# Fitting a minibinder to a Rap1a domain protein

This site poses a problem of mixed chemistry. Charged side chains on the target's helices lie beside a phenylalanine and a loop of glycine and proline, so a binder has to cover nonpolar surface without stranding the neighbouring charges. The target is a Rap1a immunity protein domain-containing protein from Massilia glaciei, and the binder is a helical minibinder of 79 residues.

Target sequence: MCKYITRALLLGLALTSLSQAATPAFKPKPYYPTMTGDRLVRYHFGPPQPRDNPFLKGGDVVDHERARGFMDGIKDATQGTVWCFVAGKPHELNDDIAGAISKLGPEEQKGAAAPLVISALRQLYPCAAKREAP

Starting binder: GIVSRAEIDRMSPEEALAEARSARERLEEAKRSGSSMSSAERSQRLDVAFRAYRKLKETGNEGYIFQARWNLFKAIEAQ

The two are predicted to dock like this:
């Protein structure tokens, strides 16, 4: 590492190594996810509502928009790195994400939604350079 | 047996709805009876309802879309 630092190979490697080994442990405050996989799936696909009661549909619209905003934010933040949009229809992406999560086991769905969305995007829409072994 | 995605894609809308309904009913029956359905079978039956929903959404027909969405949501709840 310090081969490029002339003659003054300080104890920098040792200090760097000590810095890594001596990095103080600290415990950030707990952060609880605002969305879980099972809630995301329920919000996205909604409970079906009778068409003759528009007031019941108001709650479904809010939940659907919360799920859409959540998935859209993650898609926007990770496009081109985690996943690549090479083909398909843009309006179907959230259906595919929520559909993939819905097929996970119930206990896995109770986990934080963001990692599940990222995992679904990575699996469904891999960037061209990434292939899984057979 | 459990129909494949390719089979769903080739079906008429009415046939795809029937398969989604059958998948939903199997999941609901397993839940009601407390029978142990394998994780793989549960996932495959959910996928039938999901694929039917995707297919019927393409029709733009609100009646088909509502029925497909209803079957899918009920299948999700039956997990």
């Amino acid at each position: 590492m310090c081969k490029y630092i002339t003659r003054a190979l300080l104890l920098g490697l040792a200090l760097t190594s000590l810095s890594q080994a001596a990095t103080p442990a600290f415990k950030p405050k707990p952060y609880y996810p605002t969305m879980t996989g099972d809630r995301l799936v329920r919000y996205h696909f909604g409970p079906p509502q009778p068409r003759d009661n528009p007031f019941l549909k108001g709650g479904d619209v809010v939940d659907h928009e919360r799920a859409r905003g959540f998935m859209d934010g993650i898609k926007d933040a990770t496009q081109g790195t985690v996943w690549c949009f090479v083909a398909g229809k843009p309006h179907e992406l959230n259906d595919d994400i929520a559909g993939a999560i819905s097929k996970l086991g119930p206990e896995e769905q109770k986990g934080a939604a963001a990692p599940l969305v990222i995992s679904a995007l990575r699996q469904l829409y891999p960037c061209a350079a990434k292939r899984e072994a057979p | 047996g459990i129909v494949s995605r390719a089979e769903i894609d080739r079906m008429s809308p009415e046939e795809a709805l029937a398969e989604a309904r059958s998948a939903r009913e199997r999941l609901e029956e397993a839940k009601r009876s407390g029978s142990s359905m394998s994780s793989a079978e549960r996932s495959q039956r959910l996928d039938v309802a999901f694929r039917a929903y995707r297919k019927l959404k393409e029709t733009g027909n609100e009646g088909y879309i509502f029925q497909a969405r209803w079957n899918l949501f009920k299948a999700i709840e039956a997990q």

Nothing here is measured in a laboratory: every structure and every outcome is a computed prediction. Each mutant is compared with the parent, meaning the best design so far. All swaps are in the binder.

## 1. Glu62Trp

Problem: Glu62, on the binder's fourth helix, only grazes target Arg51. Does Glu62Trp improve predicted binding?

Solution: No, it makes predicted binding worse, and the starting design remains the parent. The tryptophan rests against target Pro50, but binder Glu77 loses its salt bridge to target Arg42. The new packing may be too little to offset that loss.

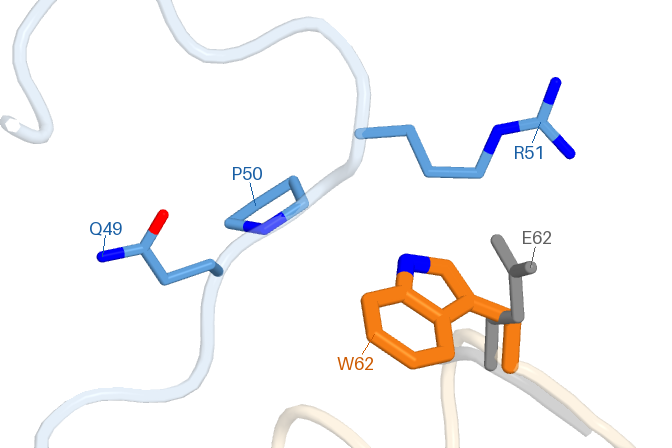
Glu62Trp near target Gln49, Pro50 and Arg51, with the old side chain gray, the new one orange and target residues blue. In every panel, a dashed line is a polar contact in that particular model; the discussion ignores those that don't recur across predictions.

## 2. Ser43Asp and Lys57Arg

Problem: On the third helix, Ser43 brushes target Lys103 and Lys57 forms a salt bridge with target Asp95. Does the Ser43Asp, Lys57Arg mutant gain or lose predicted affinity?

Solution: It loses a great deal in the model and is dropped. Arg57 keeps the bridge, while Asp43 finds no lasting partner. Binder Asp47 and Phe50 stop packing against target Lys103 and Gly99 respectively, and the Glu77 bridge disappears. Either swap could be responsible.

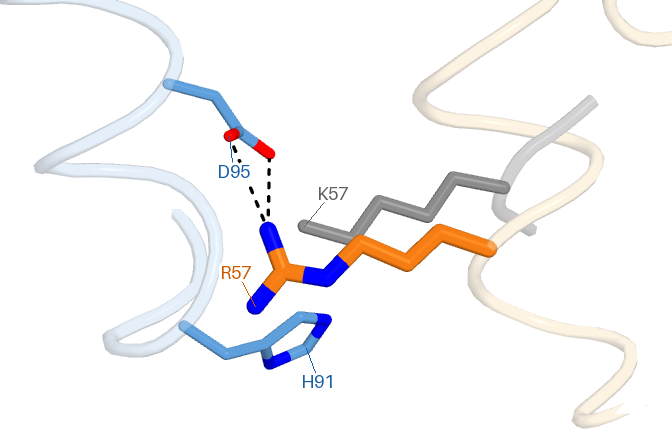
Lys57Arg beside target His91 and Asp95.

## 3. Ile76Leu

Problem: Ile76, on the fourth helix, nestles against target Val41, Phe45 and Ser102. Predict the outcome of Ile76Leu on complex formation.

Solution: Complex formation is predicted to be strongly disfavoured, so the parent stays. The mutant cannot be placed reliably on the target. Leucine branches one carbon farther from the backbone than isoleucine, which suggests that shape matters here as well as greasiness.

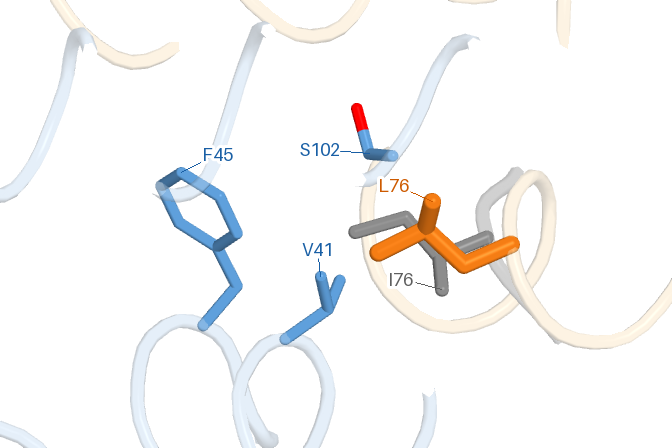
Ile76Leu with target Val41, Phe45 and Ser102.

## 4. Arg54Ala

Problem: Arg54, on the third helix, lies against target Glu92 and forms salt bridges with it and Asp96. Describe the change in predicted affinity resulting from Arg54Ala.

Solution: Predicted affinity falls sharply, and the swap is discarded. Alanine reaches neither acid. Binder Trp70 gains contact with target Pro47, but Leu46 and Asp47 no longer pack on target Lys103. The long, positive side chain probably anchors this helix to the acidic patch.

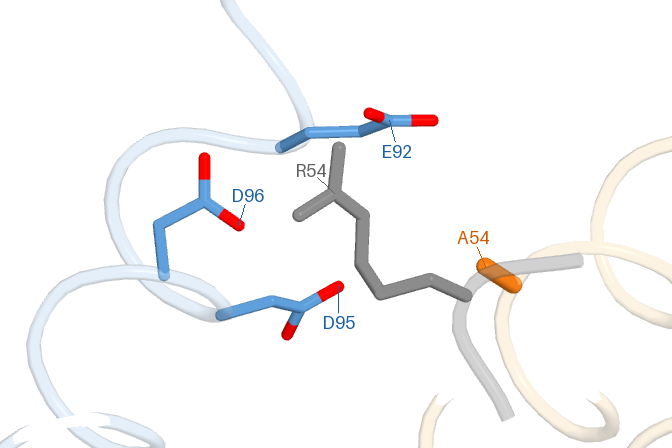
Arg54Ala opposite target Glu92, Asp95 and Asp96.

## 5. Phe50Val and Phe73Leu

Problem: Phe50, on the third helix, covers target Phe45, Asp95 and Gly99. Phe73, on the fourth, lies across target Phe45, Gly46 and Pro47. How would binding shift with Phe50Val and Phe73Leu?

Solution: It is predicted to weaken greatly, and neither swap is kept. No trustworthy arrangement of the complex emerges. Shrinking both side chains may leave the nonpolar centre underfilled, though their separate effects cannot be told apart here.

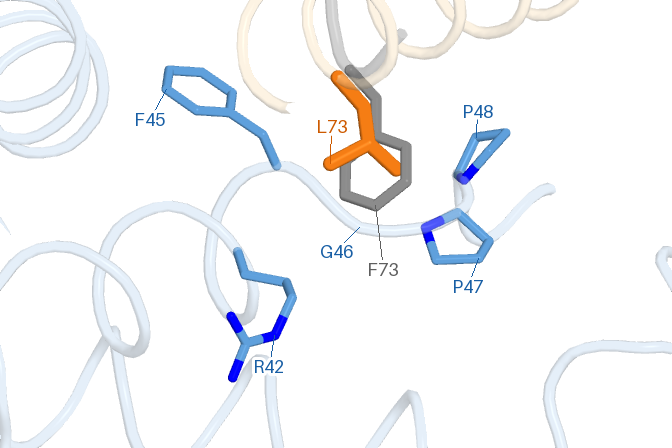
Phe73Leu near target Phe45, Gly46, Pro47 and Pro48.

## 6. Phe50Arg

Problem: The parent's Phe50 rests on target Phe45, Asp95 and Gly99. Is predicted binding worse or better with Phe50Arg?

Solution: Far worse, so the parent stands. Again the model finds no convincing way to seat the binder. Although target acids lie nearby, burying a charge against a phenylalanine and a glycine is probably too costly.

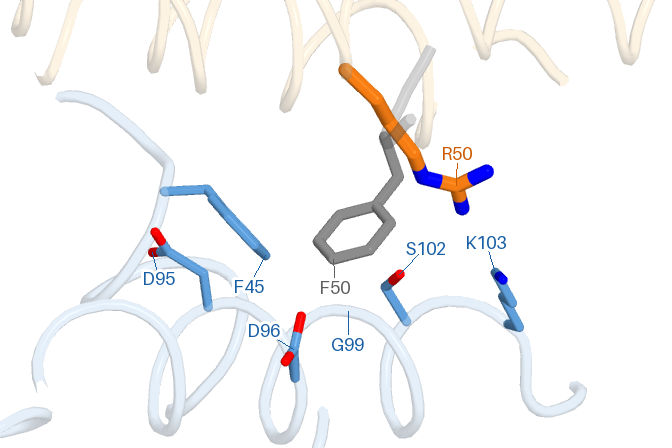
Phe50Arg among target Phe45, Asp95, Gly99 and Lys103.

## 7. Ile76Leu and Gln79Tyr

Problem: Ile76 touches target Val41, Phe45 and Ser102, and Gln79, at the binder's tip, hydrogen bonds to target Gln109. Does Ile76Leu with Gln79Tyr improve predicted binding?

Solution: No, it makes predicted binding much worse, and the pair is dropped. Leu76 retains only Phe45, while Tyr79 gives up the hydrogen bond and leans on target Lys103. Binder Asp47 and Phe50 also lose some packing. Leucine alone already fares badly, so the tyrosine evidently does not rescue it.

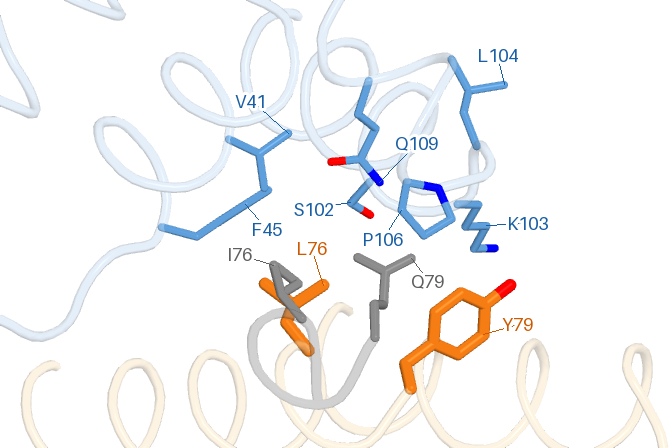
Ile76Leu and Gln79Tyr with target Val41, Phe45, Ser102, Lys103 and Gln109.

## 8. Ser43Ala

Problem: Ser43 makes only glancing contact with target Lys103. Explain whether the Ser43Ala mutant gains or loses predicted affinity compared with the parent.

Solution: It gains predicted affinity and becomes the parent. Ala43 packs against Lys103, binder Arg42 now hydrogen bonds to the backbone of target Ser102 and Lys103, and binder Leu46 meets Ser102. A small, helix-favouring methyl group probably suits the lysine's hydrocarbon stem and lets the helix settle closer.

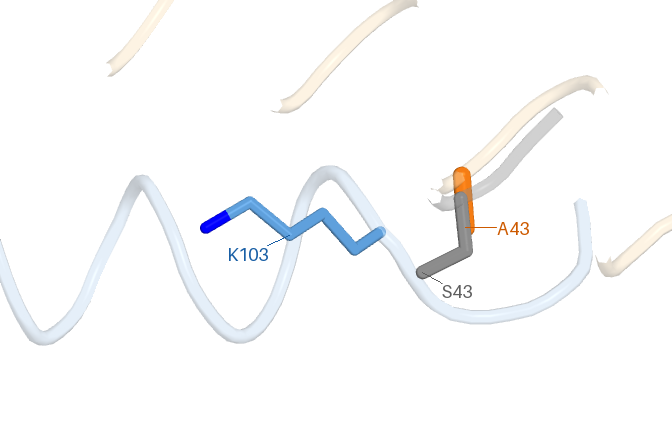
Ser43Ala beside target Lys103.

## 9. Arg42Lys and Phe73Met

Problem: In this parent, binder Arg42 hydrogen bonds to the backbone of target Ser102, Lys103 and Leu104, and Phe73 covers target Gly46 and Pro47. Predict the outcome of Arg42Lys with Phe73Met on complex formation.

Solution: Complex formation is predicted to be heavily disfavoured, and both swaps are discarded. Met73 keeps the loop contacts, but Lys42 holds nothing steadily. Binder Leu46 leaves Ser102, and Gln79 trades target Gln109 for the Ser102 backbone. Lysine lacks arginine's spread of hydrogen bond donors, though losing the ring at 73 may matter too.

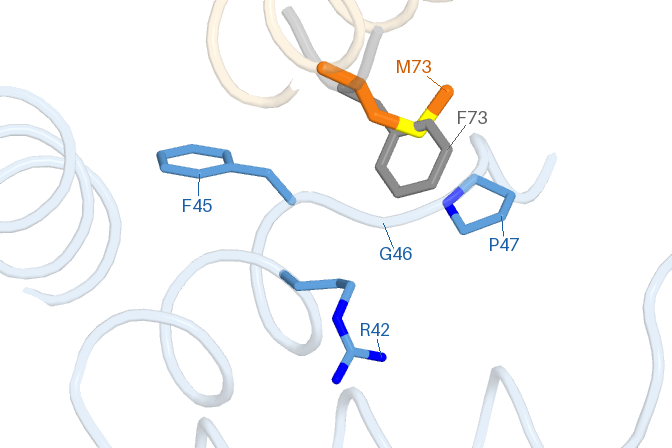
Phe73Met near target Phe45, Gly46 and Pro47.

## 10. Ala43Met and Phe73Tyr

Problem: Ala43 sits against target Lys103, and Phe73 against target Gly46 and Pro47. Describe the change in predicted affinity resulting from Ala43Met with Phe73Tyr.

Solution: Predicted affinity falls steeply, so the parent is retained. Met43 still touches Lys103 and Tyr73 extends to target Pro48, but binder Arg42 and Leu46 both let go of target Ser102. The bulkier methionine may prop the helix away, although this pair does not isolate it.

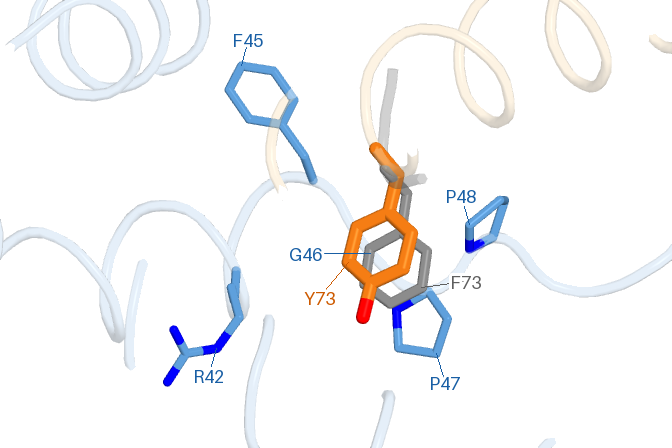
Phe73Tyr alongside target Gly46, Pro47 and Pro48.

## 11. Phe50Leu and Glu58Asp

Problem: Phe50 now contacts target Phe45, Asp95, Gly99 and Lys103. Glu58, on the same helix, sits near the like charge of target Glu92. How would binding shift with Phe50Leu and Glu58Asp?

Solution: It is predicted to strengthen, and this mutant becomes the parent. Leu50 keeps Phe45, Gly99 and Lys103 while clearing Asp95. Asp58 remains near Glu92 but gains a salt bridge to target Lys89. A neater nonpolar fit, the added charge pair or both could explain the gain.

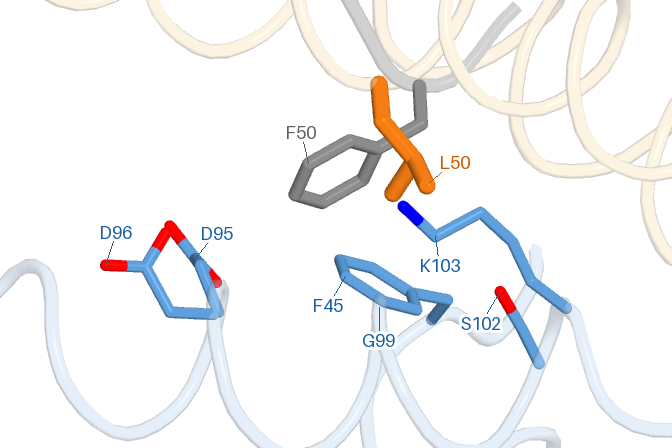
Phe50Leu among target Phe45, Asp95, Gly99 and Lys103.

## 12. Arg54Lys

Problem: Arg54 forms salt bridges with target Glu92 and Asp96. Is predicted binding worse or better with Arg54Lys?

Solution: Neither; it is about unchanged, and the parent keeps its arginine. Lys54 preserves both bridges and packs on Glu92, while binder Leu50 loses touch with target Lys103. Given the result with alanine, positive charge and reach seem to be what counts.

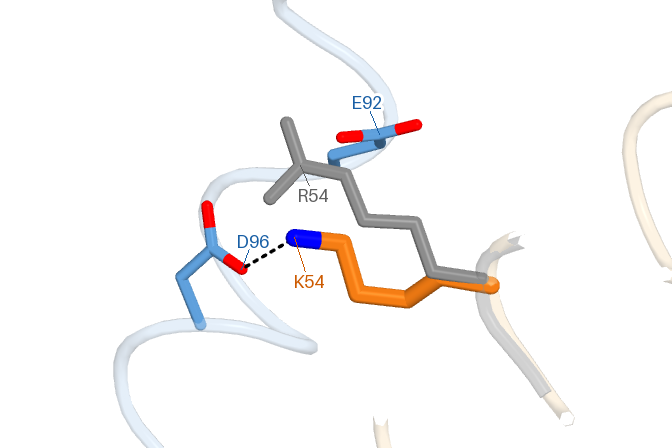
Arg54Lys facing target Glu92 and Asp96.

## 13. Lys57Glu and Leu72Pro

Problem: Lys57 pairs with target Asp95, and Leu72, within the fourth helix, packs against target Phe45. Does Lys57Glu with Leu72Pro improve predicted binding?

Solution: No, it makes predicted binding far worse, and neither swap survives. The complex has no dependable geometry. Glutamate would face another acid, and proline tends to break helices, so either could be enough.

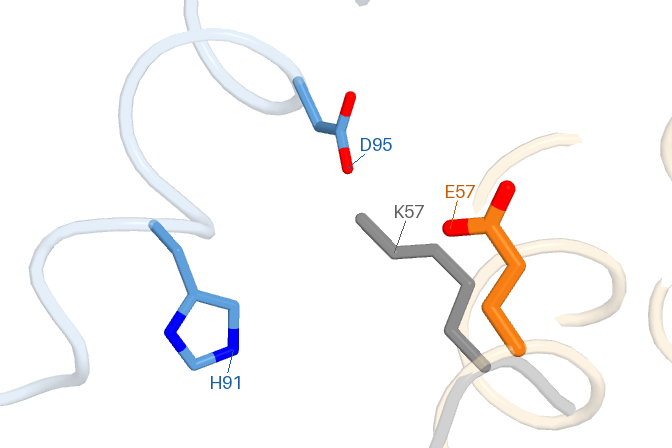
Lys57Glu, laid onto the parent's pose, near target His91 and Asp95.

## 14. Val3Pro and Arg54Lys

Problem: Val3, in the binder's opening loop, has no regular contact with the target, whereas Arg54 bridges target Glu92 and Asp96. Does the Val3Pro, Arg54Lys mutant gain or lose predicted affinity?

Solution: Neither; predicted affinity is roughly conserved, and the parent stays. Lys54 again holds both acids, and Pro3 remains off the interface. Since Arg54Lys alone is neutral, the proline appears to matter little.

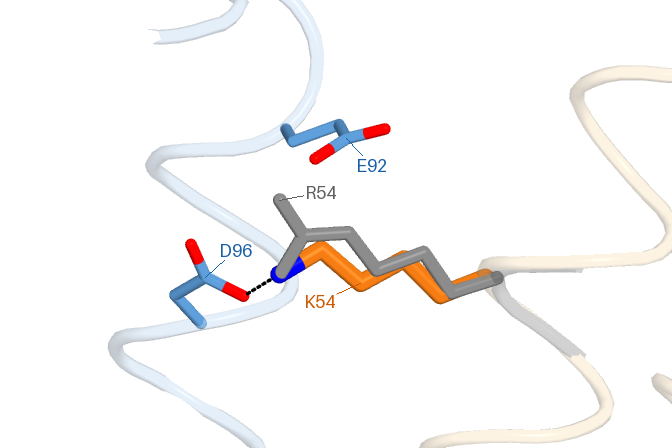
Arg54Lys between target Glu92 and Asp96.

## 15. Phe66Asn and Phe73Tyr

Problem: Along the fourth helix, Phe66 rests on target Pro48, and Phe73 on target Gly46 and Pro47. Predict the outcome of Phe66Asn with Phe73Tyr on complex formation.

Solution: Complex formation is predicted to be disfavoured, and the pair is set aside. Asn66 hardly reaches Pro48, while Tyr73 keeps its loop contacts and adds target Arg42. Binder Arg69 shifts a hydrogen bond from the backbone of target His44 to that of Phe45, and stops packing on Phe45. A small polar amide is probably a poor cover for proline.

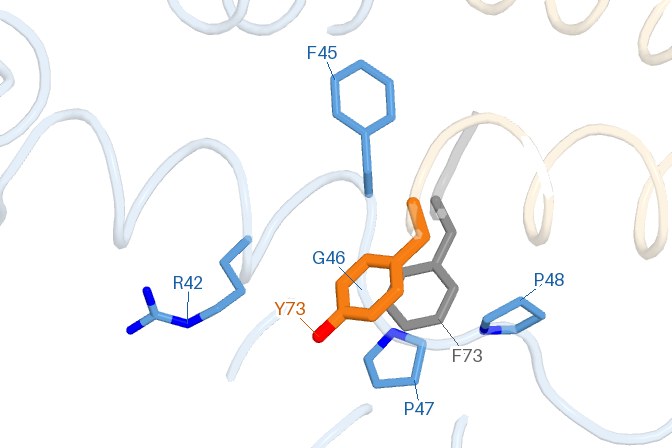
Phe73Tyr near target Arg42, Gly46 and Pro47.

## 16. Phe73Leu

Problem: The ring of Phe73 lies over target Gly46 and Pro47. Describe the change in predicted affinity resulting from Phe73Leu alone.

Solution: Predicted affinity falls a long way, and the swap is rejected. Leu73 touches both residues and also target Phe45. Binder Ile76 picks up target Ser102, and Arg69 again trades the His44 backbone for that of Phe45. These contacts do not explain so large a loss, but a flat ring may fit glycine and proline better than a branched chain.

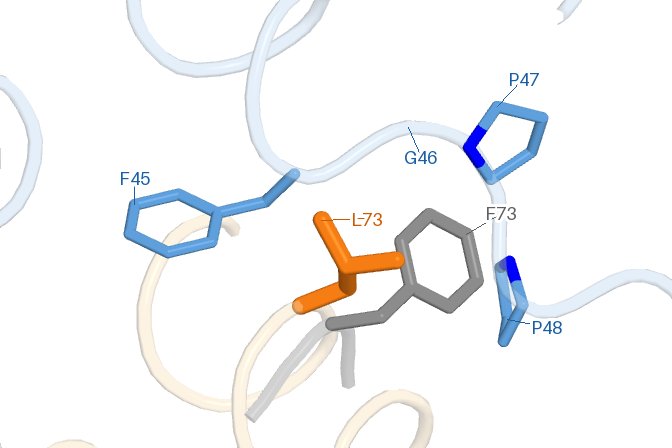
Phe73Leu against target Phe45, Gly46 and Pro47.

## 17. Phe73Tyr

Problem: Phe73 packs on the same stretch of target loop, Gly46 and Pro47. How would binding shift with Phe73Tyr alone?

Solution: By prediction it would hardly shift, so the parent keeps phenylalanine. Tyr73 holds both contacts and adds target Pro48. Binder Arg69 gains a hydrogen bond to the backbone of target Phe45, while Tyr53 loses its contact with that residue. Keeping the ring seems sufficient, which points to Phe66Asn as the liability in mutant 15 and, less directly, Ala43Met in mutant 10.

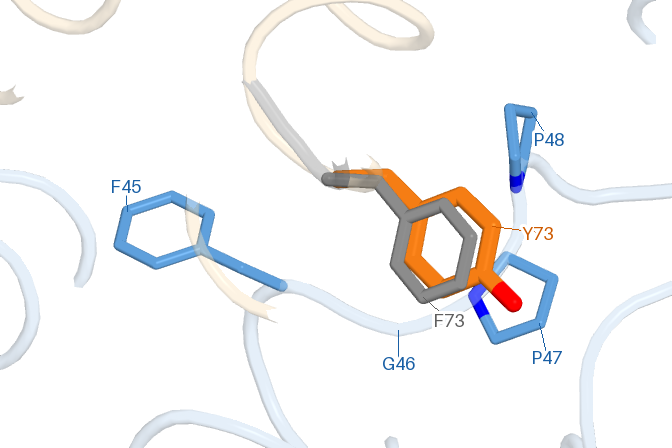
Phe73Tyr over target Gly46, Pro47 and Pro48.

## 18. Leu46Ile

Problem: Binder Leu46, on the third helix, packs against target Ser102 and Lys103. Is predicted binding worse or better with Leu46Ile?

Solution: Worse, and the parent stands. Ile46 keeps Lys103 but loses Ser102, which binder Ile76 now touches. Branching next to the backbone probably puts the bulk in a less useful place.

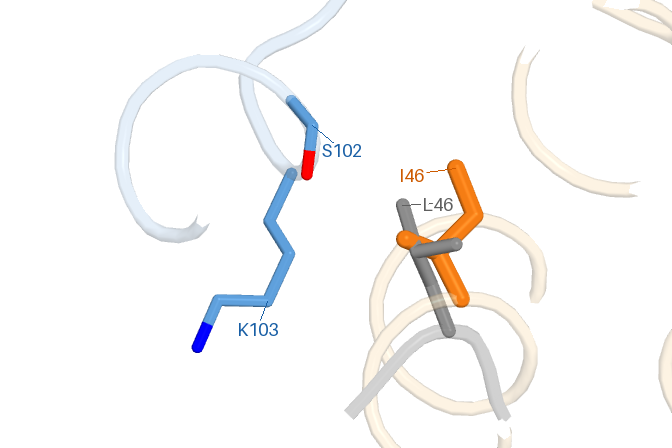
Leu46Ile beside target Ser102 and Lys103.

## The best design and what the target wants

The best design overall is mutant 11, which carries Ser43Ala, Phe50Leu and Glu58Asp. It is predicted to bind better than the starting design, and its interface is modelled with confidence.

Final binder: GIVSRAEIDRMSPEEALAEARSARERLEEAKRSGSSMSSAERAQRLDVALRAYRKLKDTGNEGYIFQARWNLFKAIEAQ

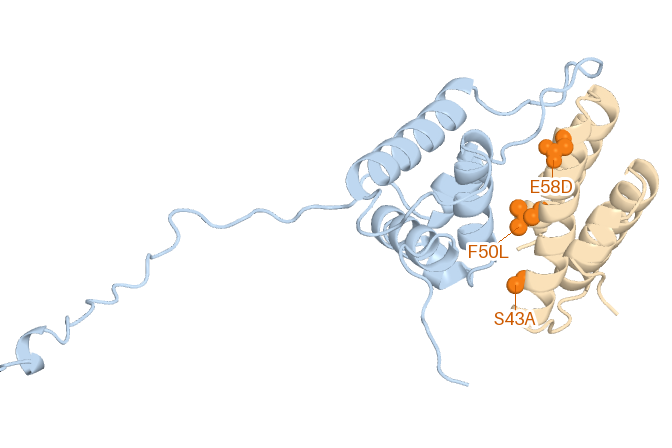
The final complex, with the target pale blue, the binder pale orange and side chains that differ from the start as orange spheres.

The predictions favour a closely fitted nonpolar centre around target Phe45, supplied by binder Leu50, Tyr53, Leu72 and Ile76. Position 76 prefers isoleucine to leucine, and position 50 accepts leucine or phenylalanine. Over the target's glycine and proline loop, they favour aromatic rings, with Phe66 on Pro48 and phenylalanine or tyrosine at 73.

Around the centre, the favoured design matches the target's charges. Arginine or lysine at 54 meets Glu92 and Asp96, Lys57 meets Asp95, and binder Asp47 and Asp58 meet Lys103 and Lys89. Near target Ser102 and Lys103, a small alanine at 43 and leucine at 46 fit best, with binder Arg42 reaching the target's backbone.

The predictions argue against arginine at 50, alanine at 54, tryptophan at 62, leucine at 73 and exchanging leucine and isoleucine at 46 or 76. Bulk or charge at 43, lysine at 42, asparagine at 66, an acid at 57 and proline at 72 also look unfavourable, although each is seen only alongside another swap.